Designing a minibinder for a Natrialba DUF7344 protein

The target is a DUF7344 domain-containing protein from Natrialba.

Target sequence: MDNWEGMFLDSVYDMLSETRCRYVLYHLNEVEETTVKELARVVTRREQDKPDEDNVTISLIHDHLPRLAGVGVIDYERANGTVETTDRFDPARETIERSKRTELEGGSSSTELTENR

Starting binder sequence: NKYLEIVDEALDLVPDYLKEDEEFKEFKDEIIKAGLSEKALKTMIEYIKNSKNISTAKTALETLKQLIDLKNQ

Predicted starting complex, target first:
Amino acid sequence: MDNWEGMFLDSVYDMLSETRCRYVLYHLNEVEETTVKELARVVTRREQDKPDEDNVTISLIHDHLPRLAGVGVIDYERANGTVETTDRFDPARETIERSKRTELEGGSSSTELTENR
Amino acid sequence: NKYLEIVDEALDLVPDYLKEDEEFKEFKDEIIKAGLSEKALKTMIEYIKNSKNISTAKTALETLKQLIDLKNQ
Repeated sequence: MDNWEGMFLDSVYDMLSETRCRYVLYHLNEVEETTVKELARVVTRREQDKPDEDNVTISLIHDHLPRLAGVGVIDYERANGTVETTDRFDPARETIERSKRTELEGGSSSTELTENR
Repeated sequence: NKYLEIVDEALDLVPDYLKEDEEFKEFKDEIIKAGLSEKALKTMIEYIKNSKNISTAKTALETLKQLIDLKNQ
């Protein structure tokens, strides 16, 4: 207990150091429950390199989601392909939101003025 | 066809202990039918090659089965 908070925080920063993990965490901060299929679609659209969605799906199933579950921030049900946040996700939310603002919003204040759909 | 050639090349790299596994033999037809991207096939083969025994190789196969199931929805 005495140092588990520090070890948990180290885990949060490790997860945020990887681009794909950040996009997964950003989406989970918004929806709390989702599926592997939805995560793969969201991540594929958000990554600037437009990765292969099958390859994103593989990395989520084999690497990223098991690691996030191992930290305890999500419950990952492989059989159903469902992903839910846990109570342990809550302490990380402010750090995740700060990371999102820096990465997606902080450098492009004028982008909203030129966005035209 | 090119997809079948890629699958054949990928399956040739699979360790012999997995090639003899009955579950893997049955799954080969699923791989052929799925129409996976070349990148996805190569990624899965890399995971299988990094597996040191049949137990961890089957974890990689479960990943592939989940991908195929998702594509069939």

All structures and binding outcomes here are computed predictions, not measurements.

Problem: Variant 1 makes the swaps K58Y, Q66E and D69K in the binder's helix 5. How does it compare with the starting design?

Solution: It scores far above it and becomes the baseline. Like the glutamine it replaces, Glu66 rests against target Ile61 and Arg78 and hydrogen-bonds to Tyr76, but it trades a hydrogen bond to Arg78's backbone for a salt bridge. Lys69 gains a hydrogen bond to the target backbone at Ala79, while position 58 has no lasting contact either way. The new charge pair plausibly helps, though no swap is tested alone.

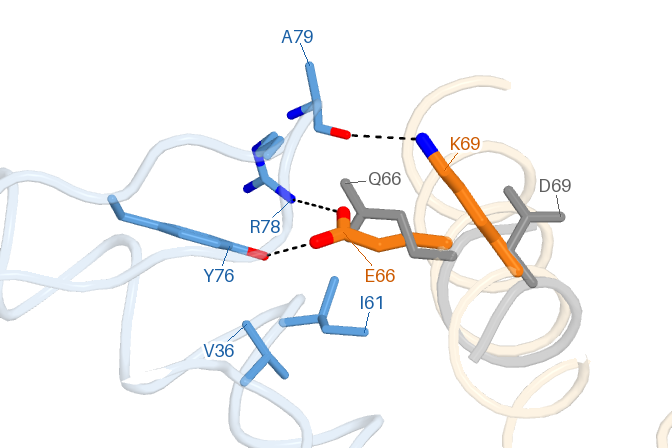
Q66E and D69K with target Ile61, Tyr76, Arg78 and Ala79; old side chains are gray, new ones orange and target residues blue. The close-ups each come from a single predicted structure, whose polar contacts are dashed; some don't hold up in repeat predictions, and the text doesn't count them.

Problem: Variant 2 combines the loop swap S37D with K39P, M44Y and Y47L in helix 4. What happens?

Solution: The predicted effect is strongly negative, and no reliable bound arrangement emerges. In the baseline, binder Ser37 hydrogen-bonds to target Asp52 and Asp54. An aspartate there may repel both, and proline may disturb helix 4.

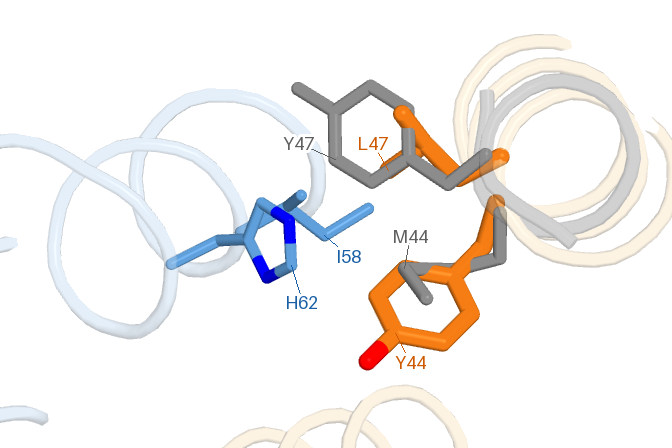
Y47L and M44Y overlaid on the baseline pose, with target Ile58 and His62.

Problem: Variant 3 carries Y17F in helix 2, Y47L in helix 4, and L67I and L70I in helix 5. Do these swaps help?

Solution: Together they are predicted to stabilize the complex, and this becomes the baseline. Ile67 keeps target Thr57 and Ile58 and adds Asp54, while Ile70 keeps target Val36 and adds Lys37. Leu47 loses the tyrosine's contact with target Ile58 but retains His62, which binder Thr59 now meets too. Position 17 stays off the interface. Isoleucine branches closer to the backbone than leucine and may fit this surface better.

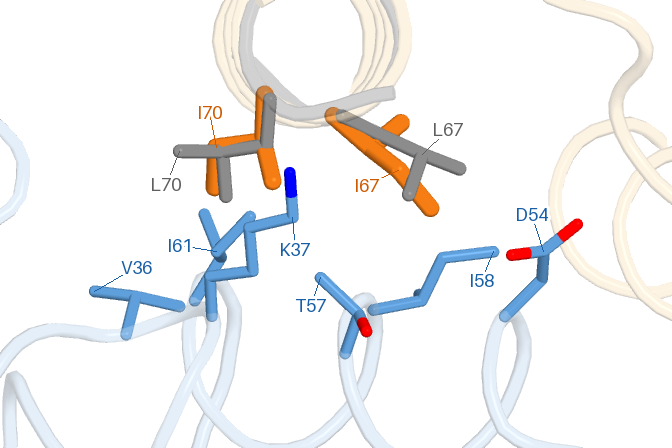
L67I and L70I with target Val36, Lys37, Asp54, Thr57 and Ile58.

Problem: How does variant 4 fare with S37N, M44W, I67R and K69W?

Solution: It scores far below the baseline, and its placement is uncertain. Binder Met44 and Ile67 normally lie against target Ile58. That nonpolar patch may accommodate neither a bulky tryptophan nor a charged arginine.

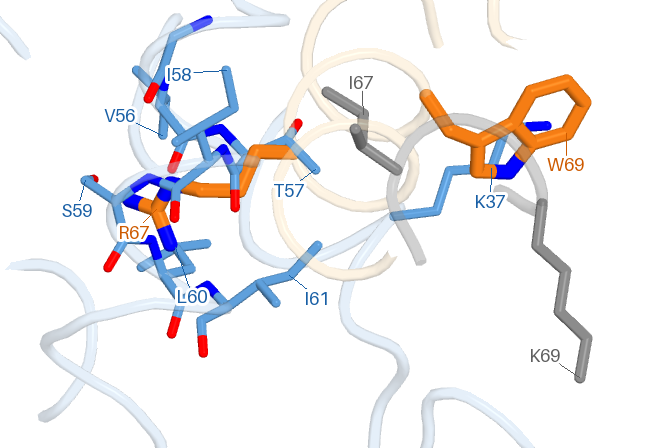
I67R and K69W overlaid on the baseline pose, with target Lys37, Thr57, Ile58 and Ile61.

Problem: Variant 5 makes the loop swaps G35K and S37D along with E66Y. What is the effect?

Solution: The set is predicted to be very harmful, leaving no dependable model of the complex. Tyrosine cannot reproduce Glu66's salt bridge to target Arg78, and Asp37 again brings negative charge toward the target's aspartates. Either could contribute.

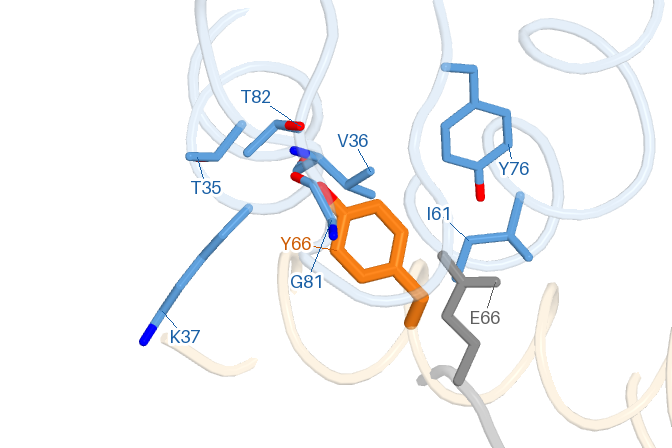
E66Y overlaid on the baseline pose, with target Val36, Ile61 and Tyr76.

Problem: What follows from K39T, E66L, K71L and, at the binder's tail, Q73W in variant 6?

Solution: These swaps are predicted to destabilize the complex greatly, and no clear binding mode remains. The baseline pairs binder Glu66 with target Arg78 and binder Lys71 with target Asp54. Uncharged leucines can form neither salt bridge, a likely cost.

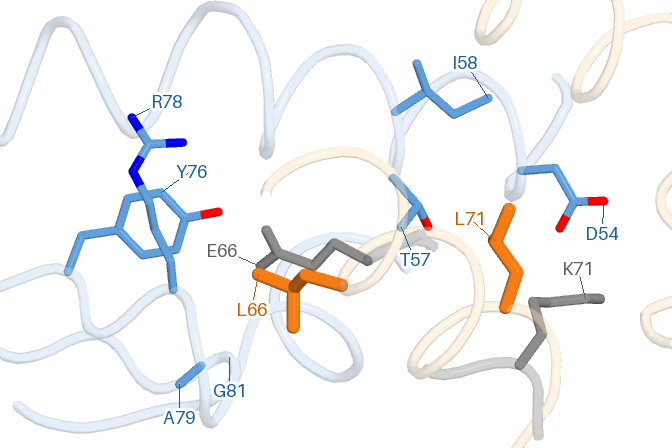
E66L and K71L with target Asp54, Tyr76 and Arg78.

Problem: Variant 7 introduces K39A, L47I, A60I and E66D. Where does it land?

Solution: It scores well below the baseline, with no trustworthy contacts to inspect. Asp66 keeps the negative charge but is a carbon shorter than glutamate, so it may struggle to reach target Tyr76 and Arg78.

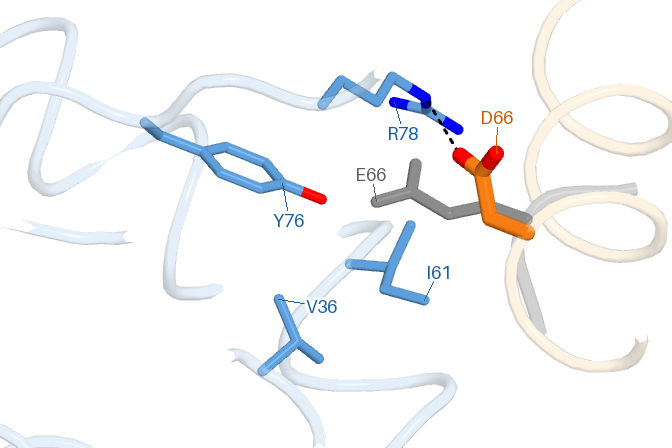
E66D with target Val36, Ile61, Tyr76 and Arg78.

Problem: What do G35N, L47S, A60H and I67V do in variant 8?

Solution: Their predicted effect is sharply negative, and the binder cannot be placed with confidence. In the baseline, Leu47 covers target His62 and Ile67 covers target Asp54, Thr57 and Ile58. Serine and valine offer less nonpolar surface, which may loosen that packing.

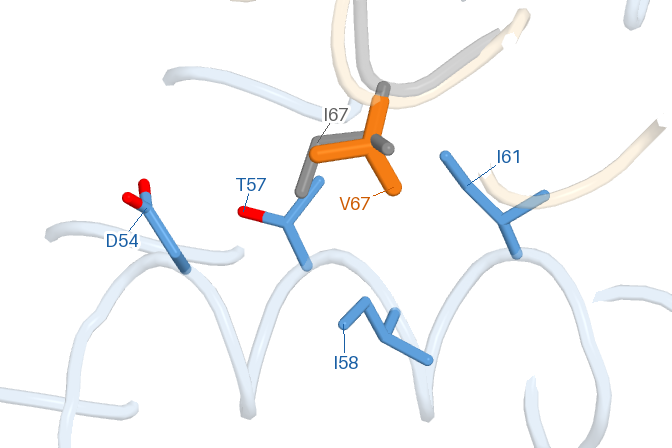
I67V with target Asp54, Thr57, Ile58 and Ile61.

Problem: Variant 9 has L4K in helix 1, M44I in helix 4, and T59S and L61V in helix 5. What is the result?

Solution: The set is predicted to be helpful and is carried forward as the baseline. Ile44 meets target Ile58 as methionine did, and binder Leu36 gains contact with target Asp54. Ser59 only grazes target His62, where threonine packed, and positions 4 and 61 remain off the interface. These contacts do not clearly explain the gain.

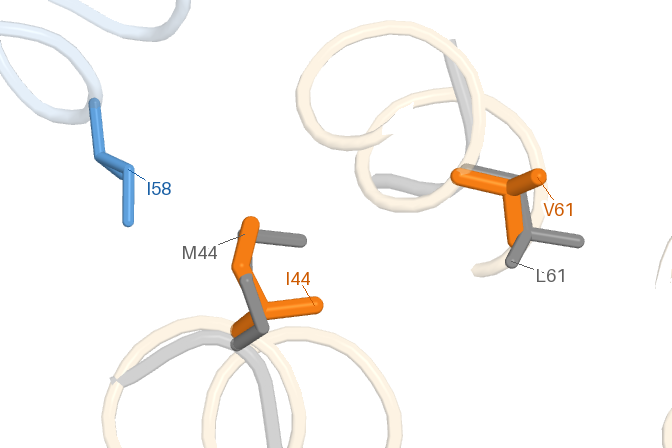
M44I and L61V with target Ile58.

Problem: Variant 10 brings I44E, L47K, I67V and K69N. How does it compare?

Solution: It scores far below the baseline. Glu44 still touches target Ile58, but now sets a charge against a nonpolar side chain. Lys47 leaves target His62, and Asn69 loses the bond to target Ala79. Val67 keeps its partners, and binder Ile70 and Gln73 gain contacts. However, binder Thr43 and Thr63 lose target Ile58 and Ile61 respectively, and Glu66 loses its bond to target Tyr76, suggesting a poorer overall fit.

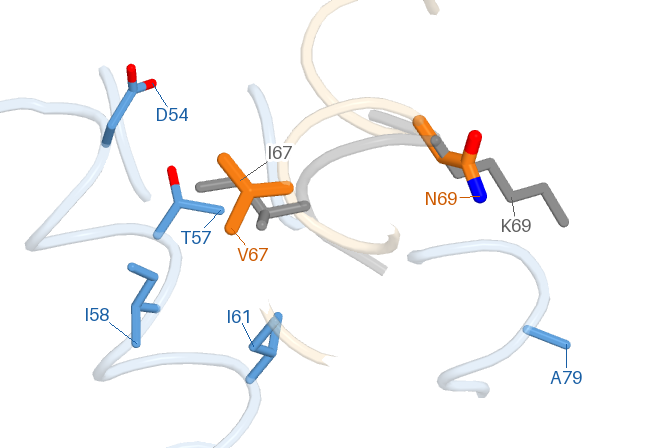
I67V and K69N with target Asp54, Thr57, Ile58 and Ala79.

Problem: Variant 11 pairs A40I and L47Y in helix 4 with A60V and E66S in helix 5. What happens?

Solution: The swaps are predicted to be very harmful, and the binding geometry is unresolved. Binder Ala40 sits against target Asp54, where isoleucine may be too large. Ser66 also lacks the length and charge that let glutamate pair with target Arg78.

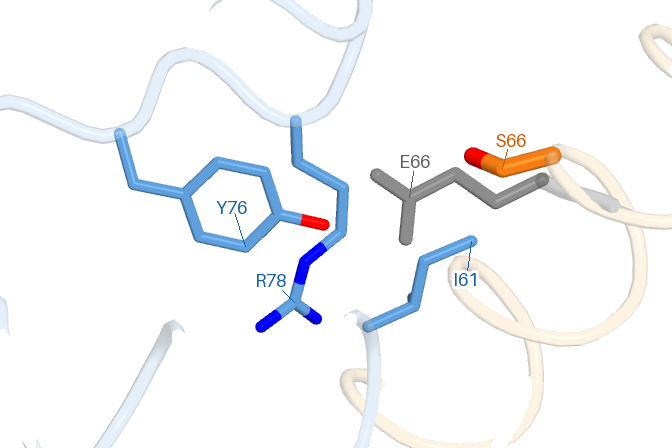
E66S with target Ile61, Tyr76 and Arg78.

Problem: Do A40L, S59T, I67L and I70L help in variant 12?

Solution: They are predicted to destabilize the complex severely, with no convincing docked structure. Binder Thr59, Leu67 and Leu70 all occur in earlier designs that form an interface. Suspicion therefore falls on Leu40 crowding target Asp54, although that swap is not isolated.

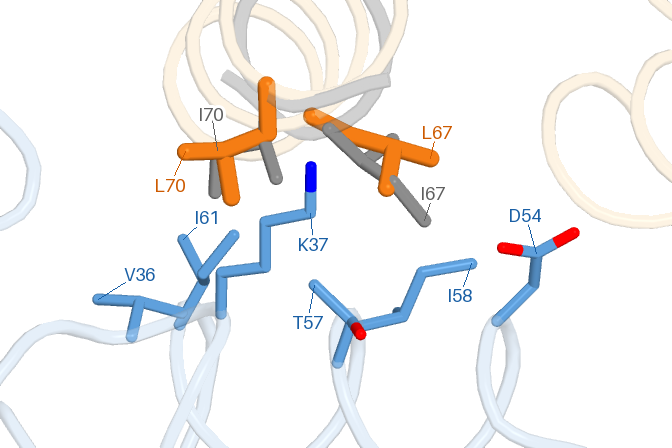
I67L and I70L with target Val36, Lys37, Thr57 and Ile58.

Problem: Variant 13 contains I32L in helix 3, the loop swap L36T, I45A and E66K. What is their effect?

Solution: The predicted effect is strongly negative, and the binder's position is uncertain. Lys66 reverses the charge facing target Arg78, probably turning attraction into repulsion. Positions 32 and 45 have no lasting target contact in the baseline, so any effect there may act through the binder's fold.

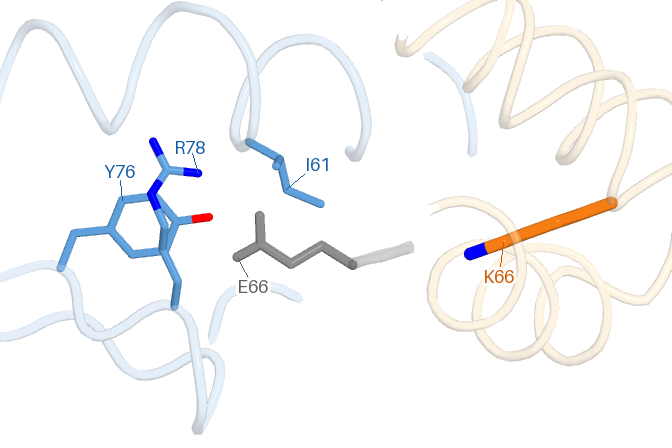
E66K overlaid on the baseline pose, with target Ile61, Tyr76 and Arg78.

Problem: How does variant 14 do with S37G, L47V, S59A and E66S?

Solution: It scores far below the baseline and yields no reliable interface. Every swap shortens a side chain. Plausible costs include losing the Ser37 hydroxyl near target Asp52 and the Glu66 carboxylate near target Tyr76 and Arg78.

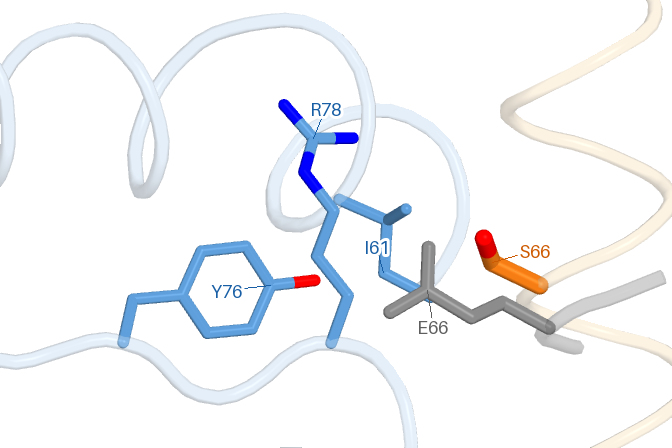
E66S with target Ile61, Tyr76 and Arg78.

Problem: What comes of I44Y, L64F, E66Q and I67L in variant 15?

Solution: The combination is predicted to be very harmful. Tyr44 loses target Ile58, although Phe64 now reaches it. Gln66 still lies against target Ile61 and Arg78, but without the salt bridge or the hydrogen bond to Tyr76. Binder Leu67 and Leu36 both lose target Asp54. The added aromatic packing apparently cannot offset these losses.

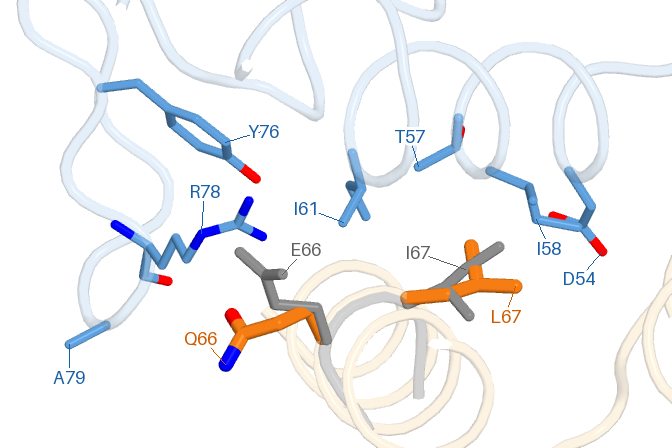
E66Q and I67L with target Asp54, Ile58, Tyr76 and Arg78.

Problem: Variant 16 makes S37E, E66D, I67T and K71I. Where does it stand?

Solution: It scores well below the baseline, without a credible bound arrangement. Glu37 adds an acid near target Asp52 and Asp54, just as Ile71 removes the lysine that pairs with Asp54. This likely worsens the charge match, and positions 66 and 67 lose reach as well.

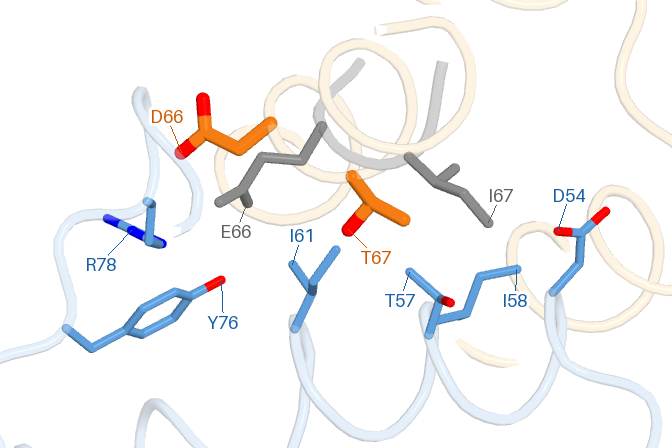
E66D and I67T with target Thr57, Ile58, Tyr76 and Arg78.

Problem: Variant 17 has N1S at the binder's start, with A40G and K42D in helix 4. What is the result?

Solution: The swaps are predicted to be harmless but bring no clear gain, so the baseline stays. Where alanine packs against target Asp54, Gly40 just brushes target Asp52, Asp54, Asn55 and Ile58. Positions 1 and 42 make no lasting contact before or after. Smallness may matter more at position 40 than alanine's methyl group does.

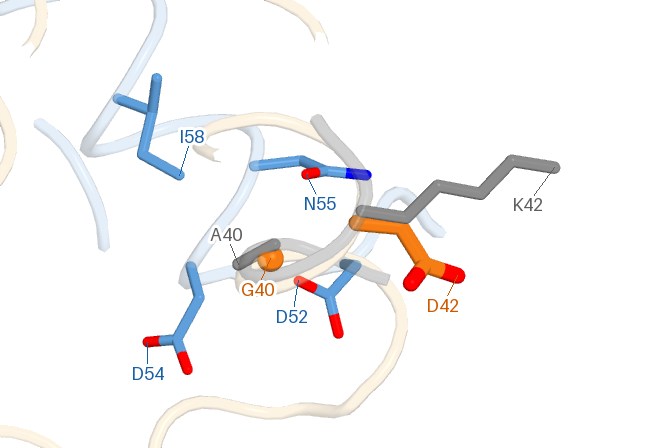
A40G and K42D with target Asp52, Asp54, Asn55 and Ile58.

Problem: Variant 18 combines E26D in helix 3 with A40E and K69Y. How does it fare?

Solution: The predicted effect is strongly negative, and no dependable complex emerges. Glu40 would put bulk and negative charge beside target Asp54, while Tyr69 may forfeit lysine's hydrogen bond to target Ala79.

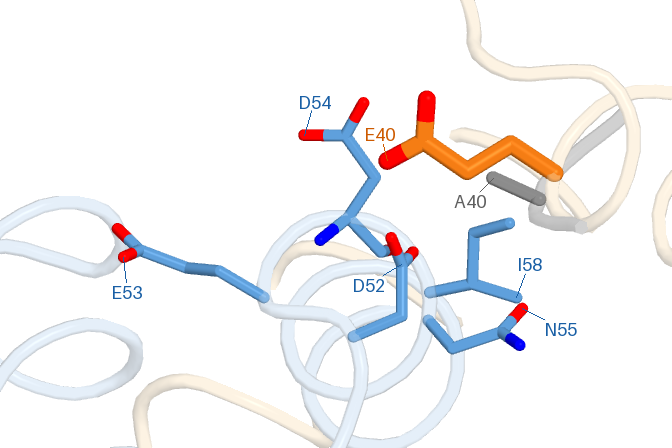
A40E overlaid on the baseline pose, with target Asp52, Glu53, Asp54 and Asn55.

The best design is variant 9, which also carries the swaps of variants 1 and 3. It scores far above the starting design, and its interface is predicted with confidence.

Final binder sequence: NKYKEIVDEALDLVPDFLKEDEEFKEFKDEIIKAGLSEKALKTIIELIKNSKNISTAYSAVETLKEIIKIKNQ

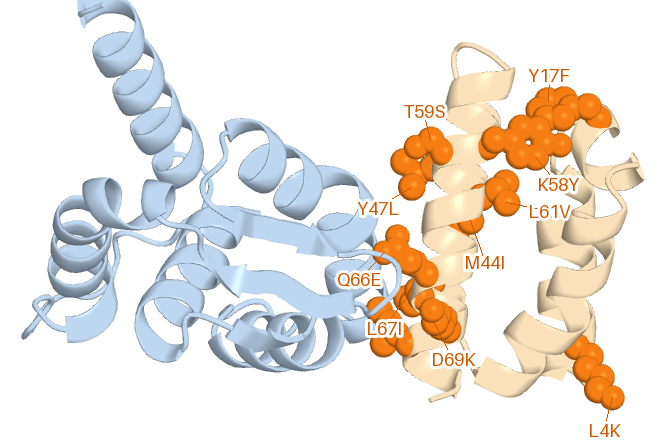
The final complex, with the target pale blue, the binder pale orange and side chains that differ from the start as orange spheres.

The predictions favor an interface built from binder helices 4 and 5 and the loop before helix 4, though grouped swaps make each residue's role an inference. At its center they favor medium-sized nonpolar side chains: Ile44 and Ile67 on target Ile58, Leu47 on target His62, and Ile70 on target Val36 and Lys37. Binder Thr43 and Thr63 combine packing with hydrogen bonds to target Asn55 and His62 respectively, but no alternatives are tested there.

Around that center, the predictions favor Glu66 for target Tyr76 and Arg78, and Lys69 for the backbone of target Ala79. The target's acidic Asp52 and Asp54 are met by binder Leu36, a hydrogen-bonding Ser37, a small residue at position 40, and positively charged Lys39 and Lys71. The predictions disfavor acids at binder positions 37 and 40, bulk at 40, charged or aromatic side chains at 44, smaller or charged ones at 67, and every tested replacement of Glu66.